The binder covers a surface of strands and loops on a T9SS type A sorting domain-containing protein from an unclassified Chryseobacterium, where hydrophobic side chains lie among charged and amide groups. The binder is an antibody Fv. All structures and binding outcomes described here come from computational prediction rather than measurement.

Target sequence: MLSTKENNISHQIKIYPNPVNDIIFIKNGEDIKSFQIVDATGRIVLKETLEKNFINIQQLVSGQYILQIIKSNGTETFKFIKK

Starting design: VH: DVQLQESGPSLVKPSQTLSLTCSVTGDSITYGSWSWIRKFPGNRLEYMGYVGYNGKTYYNPSLKSRISITRDTSKNQYYLDLNSVTTEDTATYYCANVNKGYWGQGTLVTVSA VL: DIVLTQSPATLSVTPGNSVSLSCRASQSVLLMLHWYQQKSHESPRLLIKAADTRMSGIPSRFSGSGSGTDFTLSINSVETEDFGMYFCQQSRSLPYTFGGGTKLEIK

In silico complex, binder last:
Amino acid sequence: MLSTKENNISHQIKIYPNPVNDIIFIKNGEDIKSFQIVDATGRIVLKETLEKNFINIQQLVSGQYILQIIKSNGTETFKFIKK
Amino acid sequence: DVQLQESGPSLVKPSQTLSLTCSVTGDSITYGSWSWIRKFPGNRLEYMGYVGYNGKTYYNPSLKSRISITRDTSKNQYYLDLNSVTTEDTATYYCANVNKGYWGQGTLVTVSA
Amino acid sequence: DIVLTQSPATLSVTPGNSVSLSCRASQSVLLMLHWYQQKSHESPRLLIKAADTRMSGIPSRFSGSGSGTDFTLSINSVETEDFGMYFCQQSRSLPYTFGGGTKLEIK
């Protein structure tokens, strides 16, 4: 994980659980506009606006993914494992 | 703007296969989930299933393996096949992306001798 | 399957008055309960996503509340274009399920 300068760690976006079955929960996600999820081959598998602090991933097959969260002030990236 | 449009026959005979097409414009069916939902006379809605990214499918067990949902990403279309229909399958059929709130206009399919 | 029970089945209201529509789930759906409006000969229109999040373009007189098993759609100062069917839908568990609907009609 790349450490950011000057940012308050208590305000960082966090996702849980990981590994995850069906629903990703997002902490500190009030500034999120949209997200996309990419699979191990780099293919976009989900791309949606985010209206609430969770993402339903029931449709994903088991494996490793990257969640890209687009905020008003930048983009954050998270790895997760779908069970 | 995203549009979903159902097409197919409005009358199907019992024991035949009901086949419908959903044409999608304004978004790609290569990601997300793309669903079929039907509304029976009397306003009861039933979620039938979806086809998602990588071709993964889900089918409502109530349809007892009579259902198949497929897609053609080159045409940005996805399809419903419902086998061995009876008059109880008479309904308005919608294609939809439920997570995004996109719905087609719906097409009434009557199953009658 | 998660059963969604909507009440009342029919709600008669004079325009300008406010109403509340109920949706009750047979087991917890967390916040994964959504509200639709469907007018005659139209497609369902998503009003409220995830219990209380109003979709873009939906008038502010529509609001949603609740979590778990008890959910409410409120329409403050009903307008004539609001008459039609309202139903709830859960996305906590597959198959997704819908309530039986509430018909909102002019008194």
């Amino acid at each position: 994980m790349l450490s950011t300068k000057e940012n308050n760690i208590s305000h960082q976006i966090k996702i849980y659980p990981n590994p995850v079955n069906d629903i990703i929960f997002i902490k500190n996600g009030e500034d999120i506009k949209s997200f996309q999820i990419v699979d191990a081959t780099g293919r976009i598998v989900l791309k949606e606006t985010l209206e609430k602090n969770f993402i339903n991933i029931q449709q994903l097959v088991s494996g490793q993914y990257i969640l890209q969260i687009i905020k008003s002030n930048g983009t954050e990236t998270f790895k997760f494992i779908k069970k | 703007d995203v549009q979903l449009q159902e097409s197919g026959p409005s009358l199907v005979k019992p024991s035949q296969t009901l086949s419908l097409t959903c044409s999608v414009t304004g978004d790609s069916i290569t990601y997300g989930s793309w669903s079929w939902i039907r509304k029976f006379p009397g306003n009861r809605l039933e979620y039938m299933g979806y086809v998602g990214y990588n071709g993964k499918t889900y089918y409502n067990p109530s349809l007892k393996s009579r259902i198949s949902i497929t897609r053609d990403t080159s045409k940005n279309q996805y399809y419903l096949d419902l086998n061995s229909v009876t008059t109880e399958d008479t309904a308005t059929y919608y294609c939809a992306n439920v997570n995004k709130g996109y719905w087609g206009q719906g097409t009434l399919v009557t199953v009658s001798a | 399957d998660i059963v969604l029970t909507q009440s009342p089945a029919t709600l008669s209201v004079t325009p300008g008055n406010s109403v509340s529509l109920s949706c009750r789930a047979s087991q917890s759906v967390l916040l994964m309960l959504h509200w639709y409006q469907q007018k005659s000969h139209e497609s369902p229109r998503l009003l409220i996503k995830a219990a209380d999040t109003r979709m873009s373009g939906i008038p502010s007189r529509f609001s949603g509340s609740g979590s778990g098993t008890d959910f409410t759609l409120s329409i403050n100062s009903v307008e004539t274009e609001d008459f039609g069917m309202y139903f709830c839908q859960q996305s906590r568990s597959l198959p997704y399920t819908f309530g039986g609907g509430t018909k909102l009609e002019i008194k």

Binder residues carry H: or L: for the heavy or light chain, and target residues have no prefix. Numbering runs sequentially along each chain, without an antibody numbering scheme. Initially, the heavy chain covers I44, V45, K47, Q58 to V61 and Y65, while the light chain meets I23, F25, E51, K52, F54, N56 and Q58. Each variant is built on and compared with the template, the best design so far.

## H:G32D

H:G32D, in CDR-H1, is predicted to be unfavorable for binding. The glycine forms a backbone-to-backbone hydrogen bond with V45. Aspartate loses this bond and brings a negative charge close to E48, while H:Y53 loses its contacts with L60 and Y65. Charge repulsion may contribute, as may the difficulty of fitting a side chain where the backbones meet.

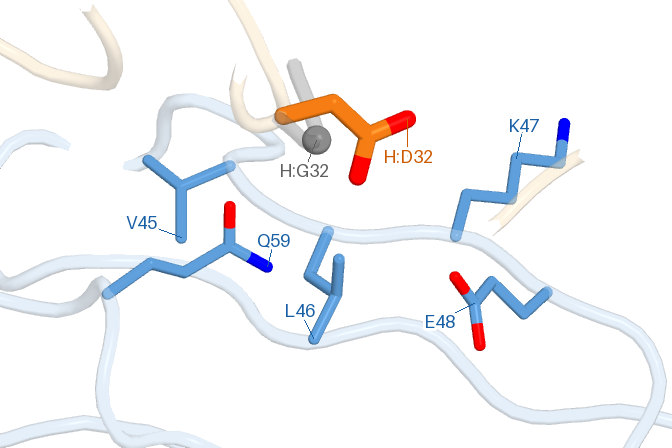
H:G32D near V45, K47 and E48, with the old side chain in gray, the new one in orange and target residues in blue. Here and below, any dashes link polar atoms that lie close in one sampled model; some don't hold up in repeat predictions, and the text doesn't count them.

## L:T53V

With L:T53V, in CDR-L2, the modelled complex seems more tightly bound. Both residues pack against E51, so the contacts alone do not explain the gain. Valine replaces the threonine hydroxyl with a methyl group, which may better suit the aliphatic part of the glutamate. This variant becomes the template.

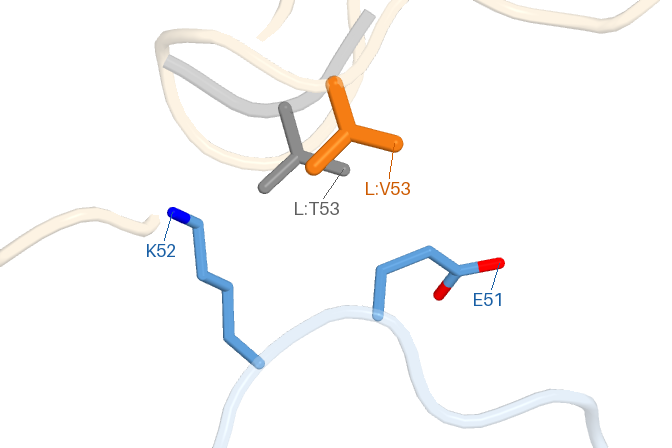
L:T53V beside E51 and K52.

## H:G32R and L:L30F

In the prediction, H:G32R with L:L30F appears to compromise binding. The arginine forms a salt bridge with E48, and in CDR-L1 the phenylalanine rests on F25, where the leucine only grazed I23. However, the backbone bond to V45 disappears, H:Y53 loses its hydrogen bonds to V61 and Y65, and H:K56 approaches the like-charged K82. The substitutions cannot be separated, but either charge at H:32 now accompanies loss of the V45 bond, suggesting that the small size of glycine matters.

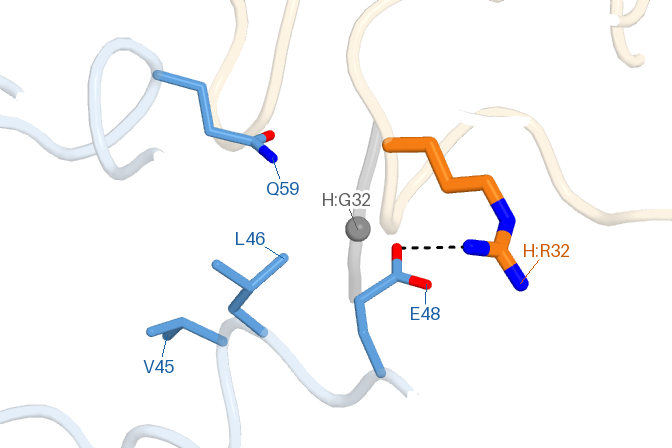
H:G32R with V45, L46, E48 and Q59.

## L:L94V

L:L94V, in CDR-L3, is computed to be roughly neutral for binding. Valine retains the leucine's packing against Q58 and adds a backbone hydrogen bond to it, while L:L30 gains contact with F25. These additions may merely offset the smaller side chain. The template keeps leucine.

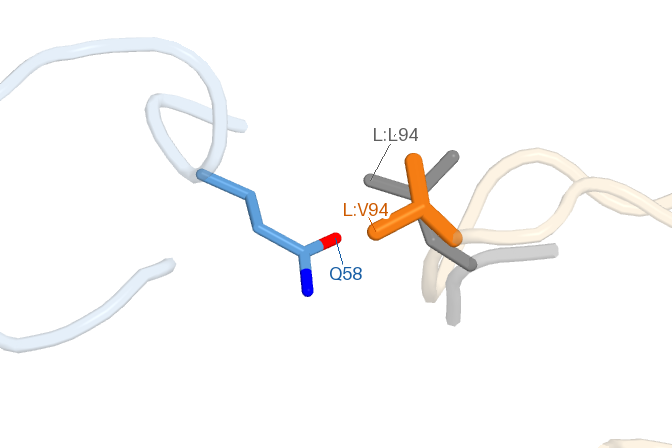
L:L94V next to Q58.

## H:T57A and L:L94Y

With H:T57A and L:L94Y, the predicted complex seems more tightly bound. Position H:57, in CDR-H2, has no persistent target contact before or after. The tyrosine lies against Q58, as the leucine did, and L:R92 gains a backbone hydrogen bond to N56, although H:K56 and H:N99 lose hydrogen bonds to Q59 and E48. A broad ring could suit the flat glutamine amide, but an indirect effect of the alanine is also possible. Both substitutions enter the template.

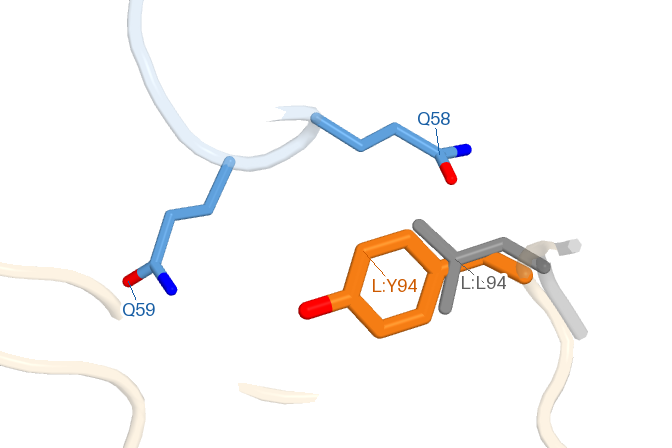
L:L94Y with Q58 and Q59.

## L:M32F and L:V53D

According to the model, L:M32F with L:V53D appears to compromise binding severely. In the template, the CDR-L1 methionine lies across I23 and F54, and the valine touches E51. The variant has no reliable pose from which to read new contacts. A rigid ring may fit poorly in place of flexible methionine, and aspartate may repel E51, but neither explanation is tested alone.

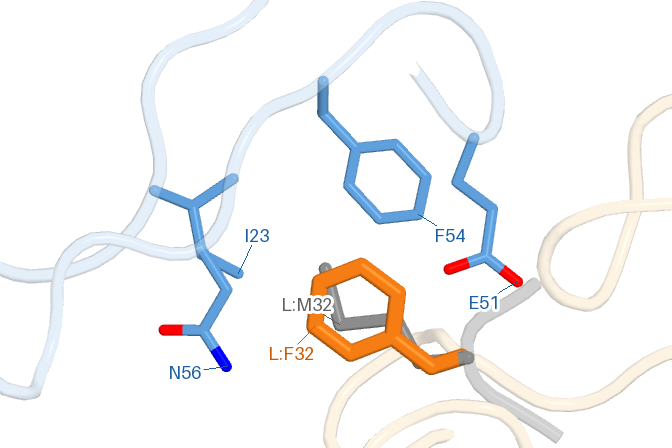
L:M32F with I23, E51, F54 and N56.

## H:Y31I

H:Y31I, in CDR-H1, is predicted to be favorable for binding. Tyrosine packs against I44, V45 and K47, whereas isoleucine meets I44, L46 and K47. In addition, H:K100 in CDR-H3 comes to rest on E48, and H:Y50 leaves Q59. A compact, branched side chain probably fits this largely aliphatic stretch better than a ring does. The isoleucine is carried forward.

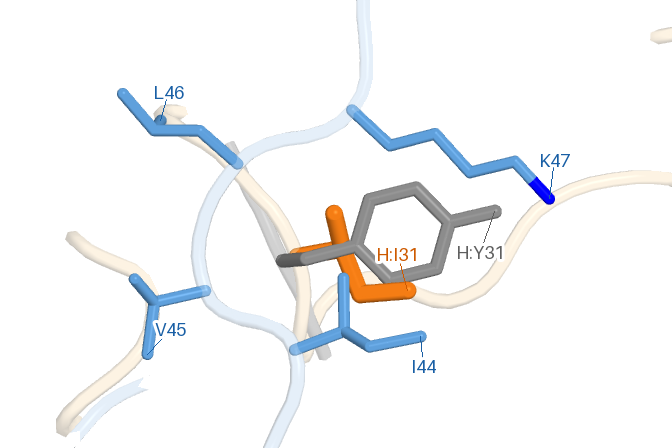
H:Y31I against the stretch from I44 to K47.

## H:Y53A and L:Y94L

With H:Y53A and L:Y94L, the modelled complex seems more loosely bound. In CDR-H2, H:Y53 packs against V45 and L60 and hydrogen-bonds to Y65 and the V61 backbone, but alanine retains only the V45 contact. Leucine at L:94 still touches Q58, though without the template's backbone bond, and L:R92 loses its bond to N56. New contacts from H:Y50, H:K56 and H:N99 apparently fail to compensate. Either tyrosine could account for the decline, and both are kept.

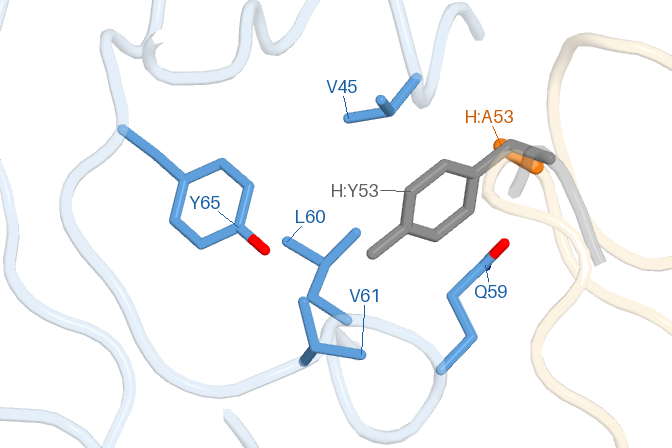
H:Y53A with V45, L60, V61 and Y65.

## L:V53R

In the prediction, L:V53R appears to weaken binding, even though it replaces the valine's packing against E51 with a salt bridge. L:K49 already pairs with that glutamate, so another positive charge may add too little to repay the cost of desolvating and ordering a long side chain. The series at L:53 suggests a preference for a small nonpolar residue, and valine stays.

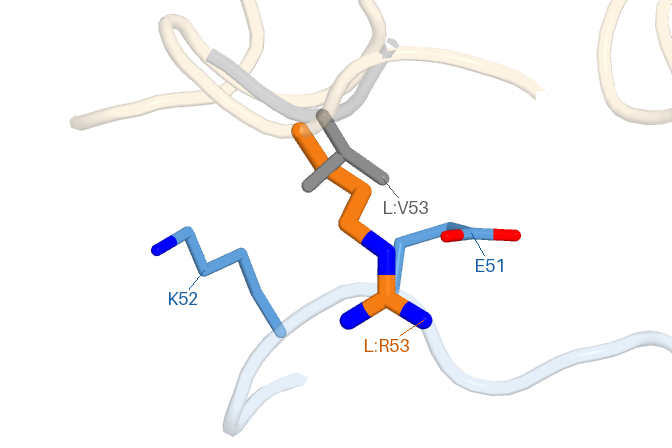
L:V53R beside E51 and K52.

## L:S91D

L:S91D, in CDR-L3, is computed to be strongly unfavorable for binding. Aspartate preserves the serine's backbone hydrogen bond to N56, adds a salt bridge with K52 and touches F54, but the binder shifts on the target. H:G32 now bonds to the backbone of K47 instead of V45, and H:I31 leaves I44 and L46. The local gains seem to come at the expense of the heavy chain's fit.

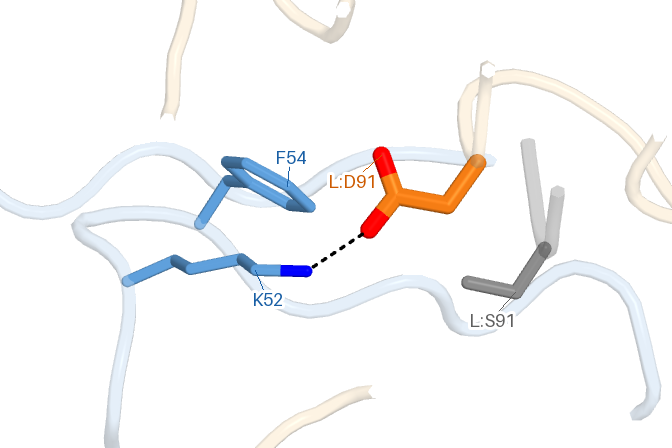
L:S91D with K52 and F54.

## H:Y53T and L:M32L

With H:Y53T and L:M32L, the predicted complex seems much more loosely bound. Threonine, like alanine, touches only V45, and its hydroxyl does not restore the tyrosine's hydrogen bonds. Leucine keeps F54 but gives up the methionine's contacts with I23 and N56, both of which L:R92 also loses. Shorter reach on both chains is a plausible cause, although the share of each is unknown.

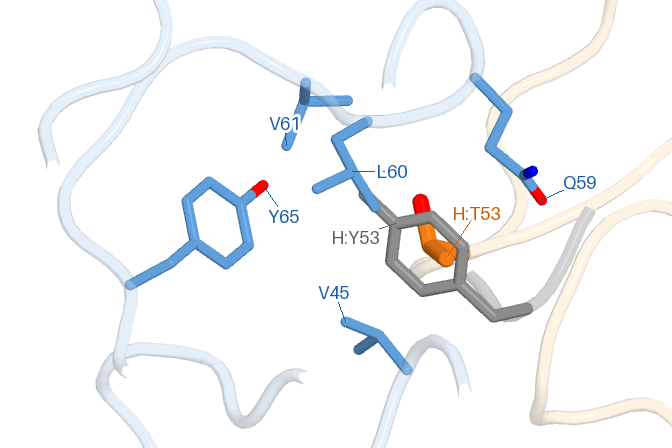
H:Y53T with V45, L60, V61 and Y65.

## L:R92G and L:Y94H

According to the model, L:R92G with L:Y94H appears to impair binding greatly. These CDR-L3 positions hold I23, N56 and Q58 in the template, whereas the variant cannot be placed with confidence. Glycine removes the side chain that meets I23 and may loosen the loop, while histidine offers Q58 a smaller, more polar ring. Either change could be responsible.

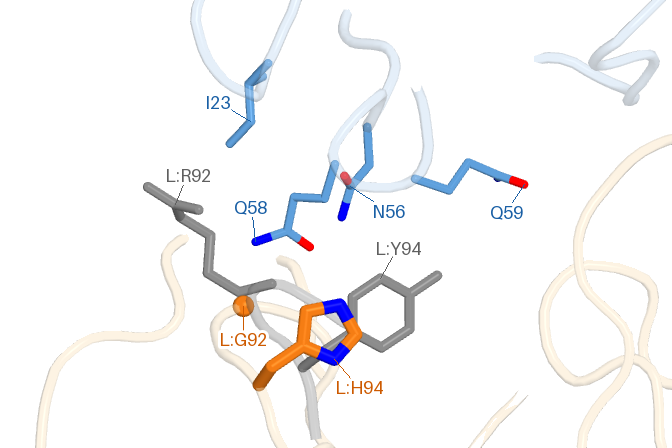
L:R92G and L:Y94H with I23, N56, Q58 and Q59.

## H:Y53W and L:L31I

H:Y53W with L:L31I is predicted to be highly unfavorable for binding. No dependable pose emerges, so any explanation is tentative. Tryptophan is bulkier than tyrosine and lacks a hydroxyl to offer V61 and Y65. In CDR-L1, isoleucine branches closer to the backbone and may disturb the packing that leucine makes with K52 and F54.

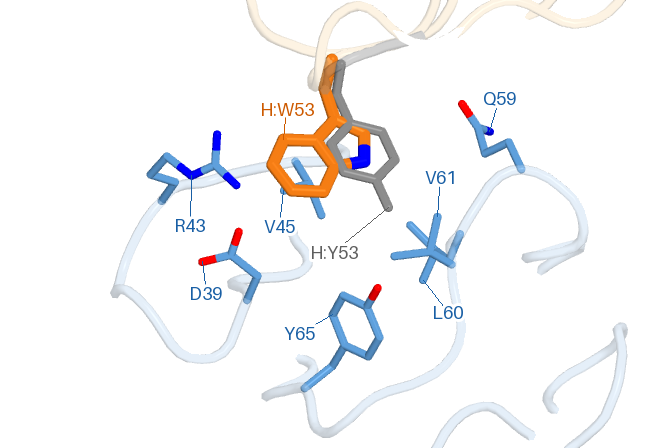
H:Y53W laid onto the earlier design's pose, with D39, R43, V45, L60, V61 and Y65.

## H:K56I

With H:K56I, in CDR-H2, the modelled complex seems about as tightly bound. Although the lysine contacts Q58 to L60 in the starting design, neither residue engages the target steadily in this template, which probably explains the tolerance. Lysine is retained.

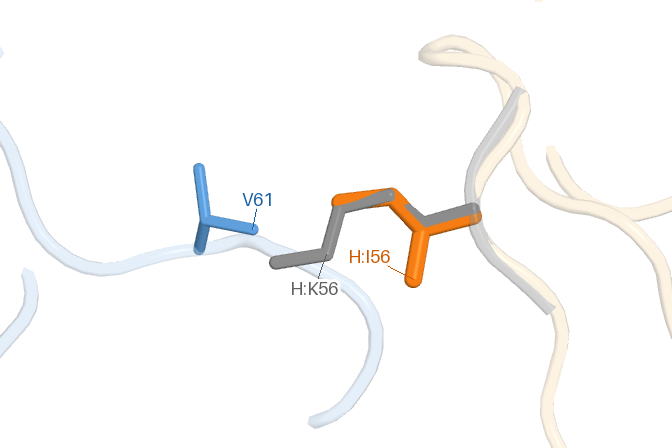
H:K56I with V61.

## H:I31F

In the prediction, H:I31F appears to compromise binding severely. The isoleucine fits against I44, L46 and K47, while the phenylalanine variant yields no trustworthy pose. Both aromatic residues tried here fare worse than isoleucine, consistent with a preference for aliphatic shape. The contacts do not explain why phenylalanine fares so poorly when tyrosine could be accommodated.

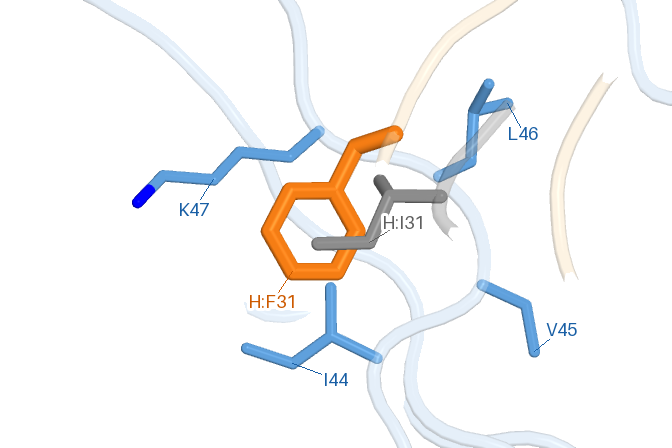
H:I31F with I44, V45, L46 and K47.

## What the target wants from a binder

The best design carries H:Y31I, H:T57A, L:T53V and L:L94Y. Its interface is modelled with confidence, and it is predicted to bind far better than the starting design.

Final design: VH: DVQLQESGPSLVKPSQTLSLTCSVTGDSITIGSWSWIRKFPGNRLEYMGYVGYNGKAYYNPSLKSRISITRDTSKNQYYLDLNSVTTEDTATYYCANVNKGYWGQGTLVTVSA VL: DIVLTQSPATLSVTPGNSVSLSCRASQSVLLMLHWYQQKSHESPRLLIKAADVRMSGIPSRFSGSGSGTDFTLSINSVETEDFGMYFCQQSRSYPYTFGGGTKLEIK

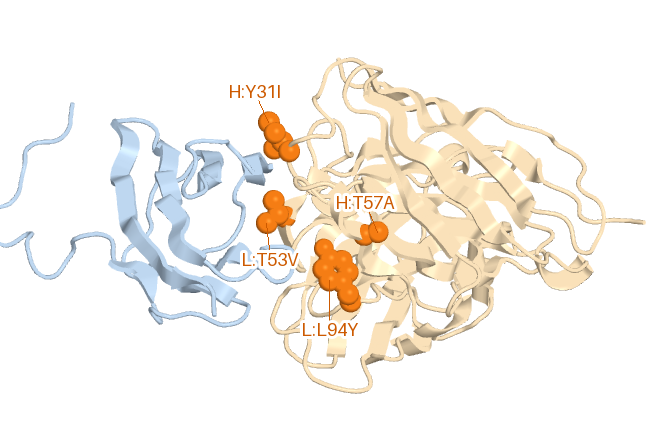
The final complex, with the target in pale blue, the binder in pale orange and side chains that differ from the start as orange spheres.

On the heavy chain, the predictions favor a branched aliphatic residue at H:31 against I44, L46 and K47, and glycine at H:32 for backbone pairing with V45. H:S33 bonds to Q59, and tyrosine at H:53 combines packing on V45 and L60 with hydrogen bonds to V61 and Y65. H:K56 appears dispensable.

On the light chain, they favor a small nonpolar residue at L:53 beside E51 and serine at L:91 by N56, with L:K49 and L:D52 pairing with E51 and K52. L:L31, L:M32, L:R92 and L:Y94 cover I23, K52, F54, N56 and Q58. The case for these residues, as for H:Y53, rests mainly on paired substitutions.

The predictions argue against rings at H:31, shortening or enlarging H:Y53, and charges at H:32, L:53 or L:91. Each variant in which the substituted residue forms a new salt bridge fares worse than its template, so close fit and preserved backbone hydrogen bonds appear to matter more on this surface than added charge pairs.